# Side-chain changes in a minibinder for a DUF4166 domain

A tryptophan, next in sequence to an arginine, marks the binding site on the target, a DUF4166 domain-containing protein from Alteribacter. The site is largely aromatic and aliphatic, and the binder, a 79-residue minibinder, lays two helices across it. All structures and effects described here are computed predictions, not measurements.

Target sequence: MTGIYKRALGDDFYRLHPELGKKFGVQQRGLYRAVGKGHLEISGGKRWQWPFWKLGAKDHLFFPERGERVPFSIVTEAGCDKEGVDRVTWKRRFYFDGVTRAFDAVMYFDPPSGMIIDDLGKSGRVTSSLRLEAEEDGSLTIRSGRTWLNVGRWKLPVPAIFSPQVVVKERYDDEHQAFYVNVKVGSRLFGNLITYEGFAYTAYEGDY

Starting binder: MDEEEFEKFNEFTKGSLDKFKKEFKKDQKEMEKKMKKLEKKDGFSEEEEEELFEKSLLFLDKLFKEIRKLYKEFLKKNQ

In the starting complex, binder helix 1 runs from target R146 and P157, past P159 and L189, to W48. Helix 2 covers target P51, F52 and L55 and continues to W154 and L156. Each candidate is made from, and compared with, the incumbent, the best design so far.

## K25M

K25M has no appreciable predicted effect on binding to the target. K25, on helix 1, hydrogen-bonds to the backbone of target L189, whereas methionine lacks a side-chain donor and only grazes that residue. The bond appears dispensable, and the incumbent stays.

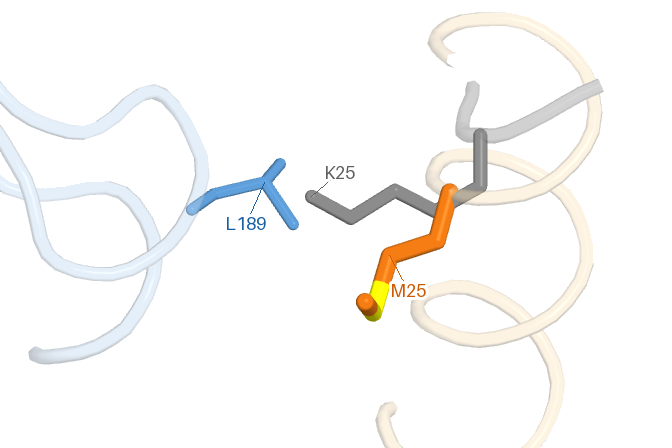
K25M near target L189, with the old side chain in gray, the new one in orange and target residues in blue. These views use one predicted model apiece and draw its polar contacts as dashes; a bond that most other predictions lack is treated as absent in the text.

## F6L

Per the model, binding after F6L moves downward. F6, early in helix 1, rests against target R146 and P157, and with leucine the binder cannot be placed reliably. A flat ring probably suits these arginine and proline surfaces better than a smaller, branched group. F6 is retained.

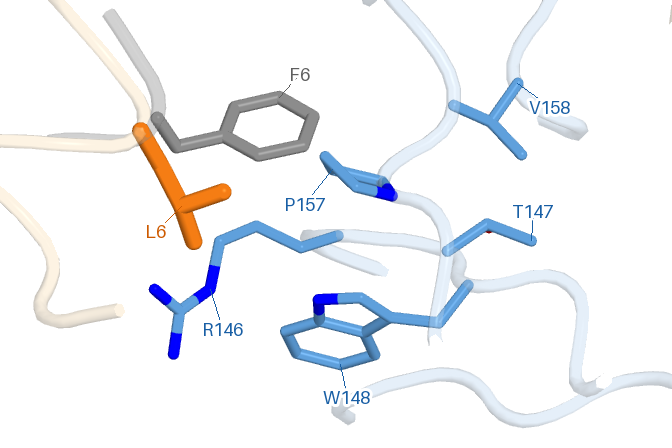
F6L beside target R146, W148 and P157.

## M1F+F6Q+T13I+F24L

Carrying M1F+F6Q+T13I+F24L, the binder is predicted to be much weaker than the incumbent. Originally M1 touches target P157, F6 meets R146 and P157, T13 skims P159, and F24 lies against W48, L189 and F190. The candidate has no dependable pose and is dropped. Losing the ring at position 6 may contribute, as F6L suggests, but the changes cannot be separated.

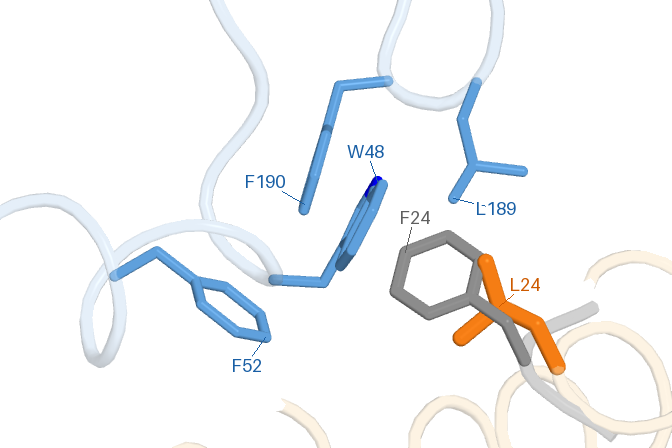
F24L near target W48, F52, L189 and F190, with the candidate overlaid on the earlier pose.

## Y71H

With Y71H, the binder is expected to bind about as tightly. Y71, late in helix 2, contacts target W154, L156 and P157. The smaller histidine ring keeps the latter two, while binder I67 picks up L156 and distant E39 pairs with target R47. A smaller ring seems adequate here, but the change is not adopted.

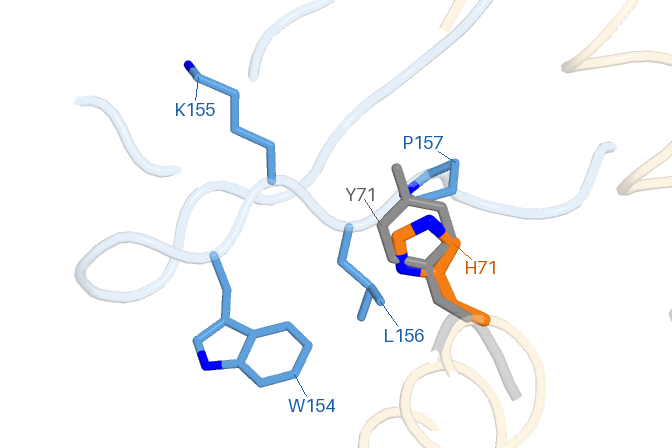
Y71H beside target W154, L156 and P157.

## F24L+M31Y+E49D+L52V

The binder bearing F24L+M31Y+E49D+L52V is modelled to engage the target about as tightly as the incumbent does. On helix 1, L24 keeps target L189 and F190 but trades W48 for F52, and Y31 adds R47 to the W48 contact that methionine makes. On helix 2, the shorter D49 nearly loses target W50, while V52 sits more closely against P51. Gains and losses may cancel, and none of the changes is kept.

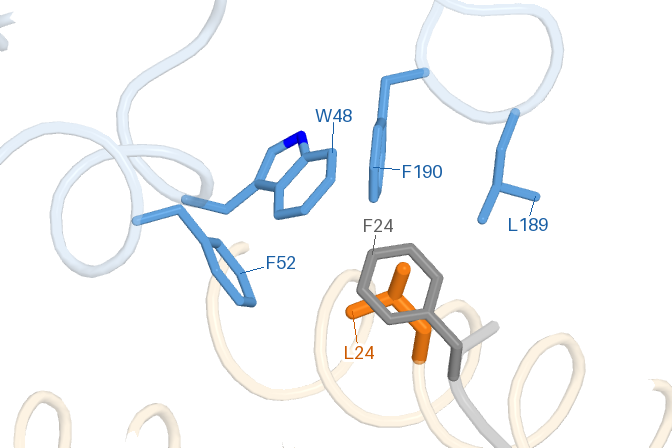
F24L among target W48, F52, L189 and F190.

## E7Y

E7Y is computed to be essentially neutral toward the target. E7, on helix 1, forms a salt bridge with target R146, and tyrosine finds no lasting partner. The bridge may be worth little because water competes for both charges. E7 stays.

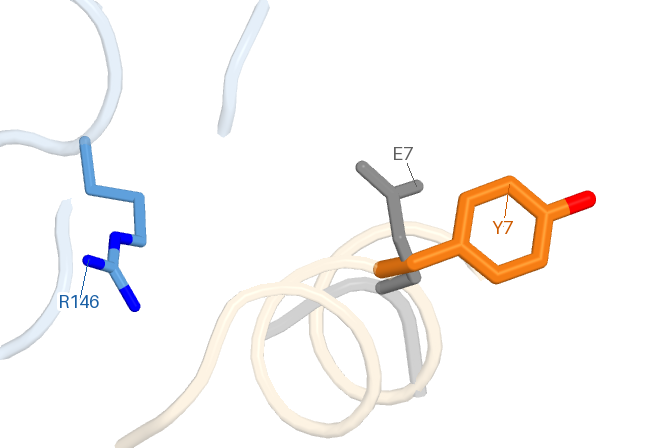
E7Y near target R146.

## E39K

Per the model, binding after E39K moves neither up nor down. E39, late in helix 1, hardly reaches target R47. Lysine lies against that arginine but brings a second positive charge close, so repulsion may offset the added contact. The incumbent is unchanged.

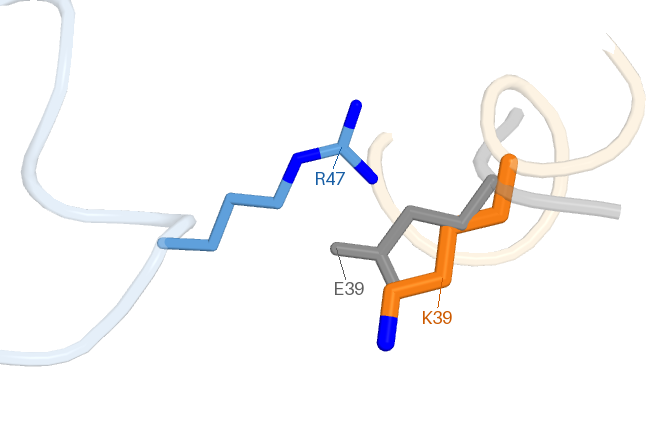
E39K beside target R47.

## F59I

Carrying F59I, the binder is predicted to be stronger than the incumbent. F59, on helix 2, has no consistent target contact, whereas isoleucine settles against target F52. The compact hydrophobic group plausibly fits where the ring does not. Elsewhere, binder E39 gains a salt bridge to target R47 and F24 loses W48. This candidate becomes the incumbent.

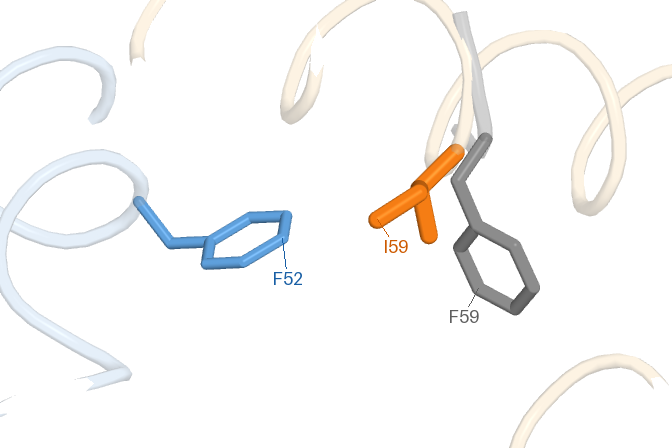
F59I beside target F52.

## F6W+N10F+M31W+K72W

With F6W+N10F+M31W+K72W, the binder is expected to bind far less tightly. In the incumbent, F6 contacts target R146, W148 and P157, N10 hydrogen-bonds to the A160 backbone, M31 meets W48, and K72 meets W154. With larger aromatics at all these positions, no trustworthy pose emerges. Crowding is plausible, though no single change can be blamed, and the set is discarded.

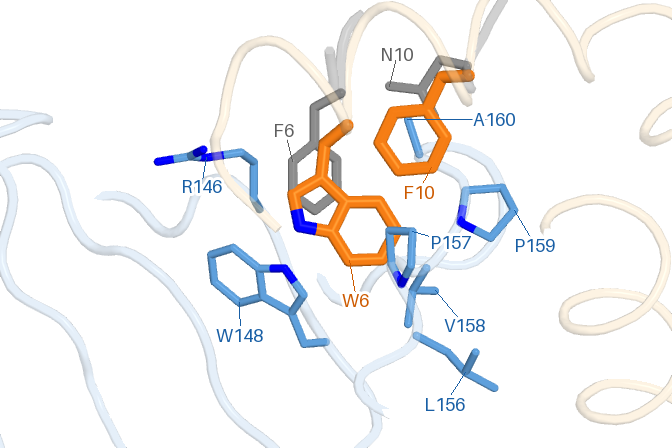
F6W+N10F near target R146, W148, P157 and A160, with the candidate overlaid on the earlier pose.

## L17Y

The binder bearing L17Y is predicted to engage the target more tightly than the incumbent does. L17, midway along helix 1, touches target P159 and F162. Tyrosine gives up P159 but spans I161, F162, R188 and L189, and hydrogen-bonds to the R188 backbone. Binder F20 and K21 also close on L189, while R68 and K72 lose contacts on the target strand. Wider coverage of this hydrophobic patch may explain the gain, and L17Y is carried forward.

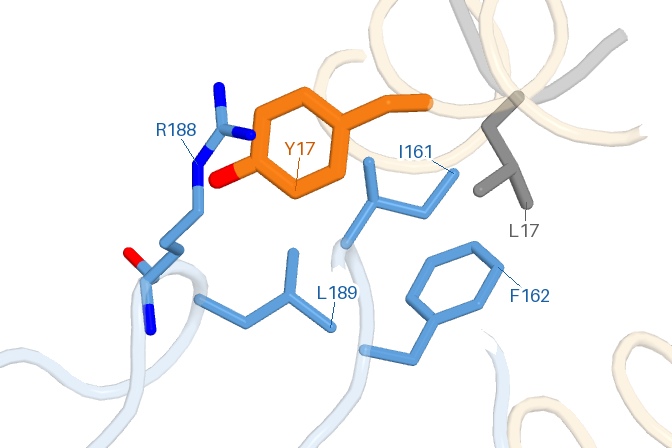
L17Y among target I161, F162, R188 and L189, with the old binder overlaid on the new pose.

## T13L

T13L is predicted to be strongly unfavorable for binding to the target. Both threonine and leucine contact target P159, but binder F9 now loses P159, and Y17 loses F162 and R188. The bulkier leucine may pry this part of helix 1 away, although the contacts alone do not account for so large a drop. T13 is retained.

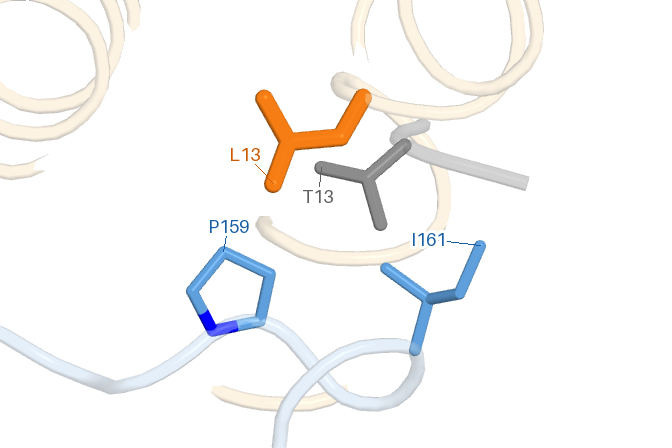
T13L beside target P159 and I161.

## N10Y

Per the model, binding after N10Y holds roughly level. Tyrosine gives up the asparagine's hydrogen bond to the target A160 backbone and lies across R146, P159 and A160. Binder F6 gains target W148, while Y17 loses F162 and L189. The new packing appears to balance what is lost, and N10 stays.

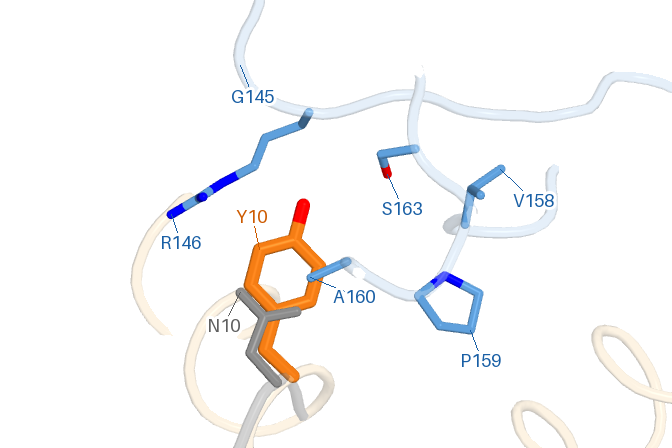
N10Y near target R146, P159 and A160.

## F53V

Carrying F53V, the binder is predicted to be little different from the incumbent. F53, on helix 2, covers target W50, P51 and K54, whereas valine touches only L55. Binder L63 meanwhile gains target L189, and M35 loses W48. The large ring seems unnecessary here, but the incumbent stands.

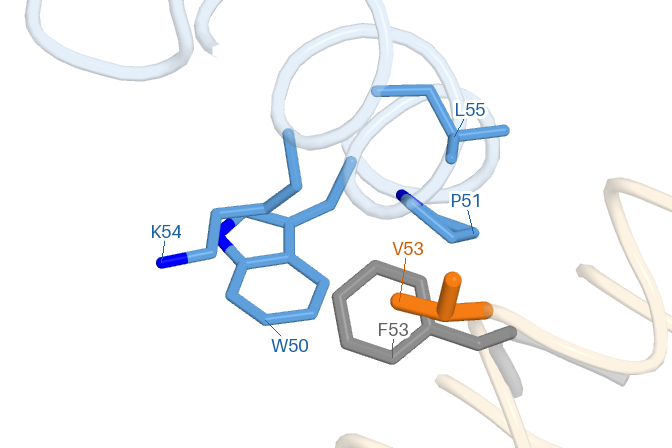
F53V near target W50, P51, K54 and L55.

## I59V+L60Q+R68H+L70K

With I59V+L60Q+R68H+L70K, all on helix 2, the binder is expected to bind much less tightly. V59 and Q60 both still touch target F52, H68 moves closer to L156, and K70 loses the leucine's faint contact with F162. A smaller side chain and a polar amide may cover F52 poorly, and lysine could disturb the binder's own packing, but neither explanation is tested alone. The candidate is set aside.

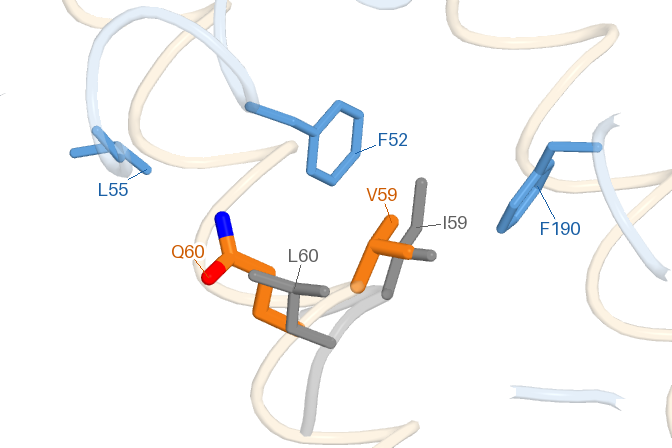
I59V+L60Q near target F52, L55 and F190.

## F6Y+F9Y+E39D+F53V

The binder bearing F6Y+F9Y+E39D+F53V is modelled to engage the target more tightly than the incumbent does. Y6 stays against target R146 and adds hydrogen bonds to the V158 and A160 backbone. Y9 keeps P157 and P159 and bonds to the P157 backbone. D39 preserves the salt bridge to R47, and V53 touches only K54.

Tyrosine keeps the ring while offering a hydroxyl to exposed backbone, which is an attractive explanation given that F53V alone is neutral. Neither tyrosine is tested separately, however, so the gain belongs to the set, which becomes the incumbent.

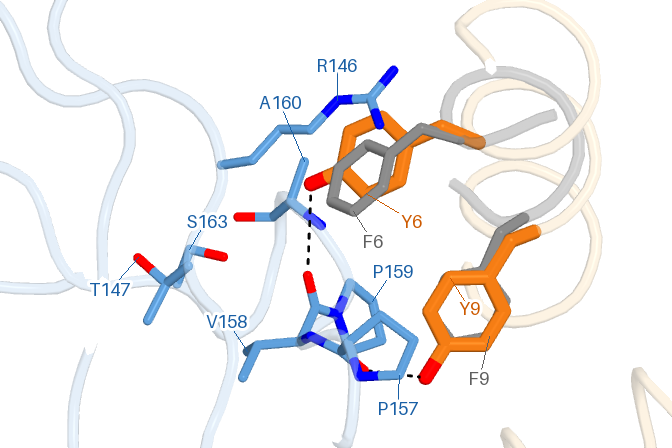
F6Y+F9Y beside target R146, P157, V158, P159 and A160.

## Y17I

Y17I has little computed effect on binding to the target. In this incumbent, Y17 contacts target I161, F162, R188 and L189 without its earlier hydrogen bond, and isoleucine keeps only I161 and F162. Neither the ring nor the hydroxyl seems essential in this setting. Both residues reach I161, which the original leucine does not, and that may be what matters. Y17 is kept.

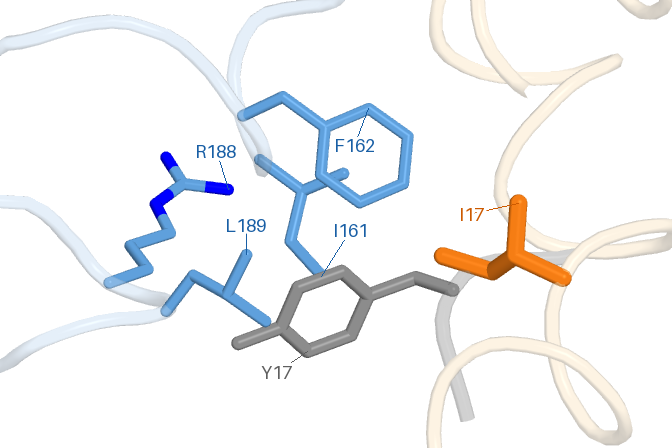
Y17I among target I161, F162, R188 and L189.

## Final design

The best design carries F6Y+F9Y+L17Y+E39D+F53V+F59I. It is predicted to bind far better than the starting binder, with a confidently modelled interface.

Final binder: MDEEEYEKYNEFTKGSYDKFKKEFKKDQKEMEKKMKKLDKKDGFSEEEEEELVEKSLLILDKLFKEIRKLYKEFLKKNQ

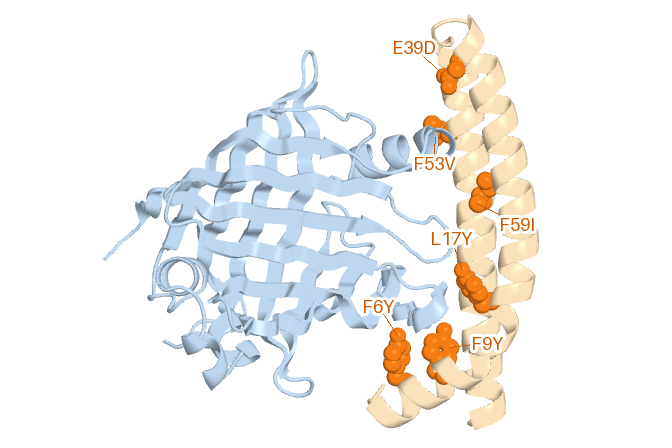
The final complex, with the target in pale blue, the binder in pale orange and side chains that differ from the start as orange spheres.

## What the target wants from a binder

Along target R146 and P157 to A160, the predictions favor a phenylalanine-sized ring at binder position 6. The best design has tyrosines at 6 and 9 that bond to the target backbone, and a small threonine at 13 against P159. Position 17 suits a side chain that reaches target I161 and F162, with tyrosine and isoleucine performing alike.

Against target F52, the predictions favor isoleucine over phenylalanine at binder position 59, alongside L60. Binder F24, M31, L63, F64, I67 and Y71 supply much of the remaining hydrophobic contact, although most are not tested singly. Positions 7, 10, 25, 39, 53 and 71 each tolerate the single change tried, so individual salt bridges appear to count for little.

The predictions argue against leucine at position 6 or 13. Less specifically, they also disfavor adding several bulky aromatics at once, or making the hydrophobic face of helix 2 smaller and more polar.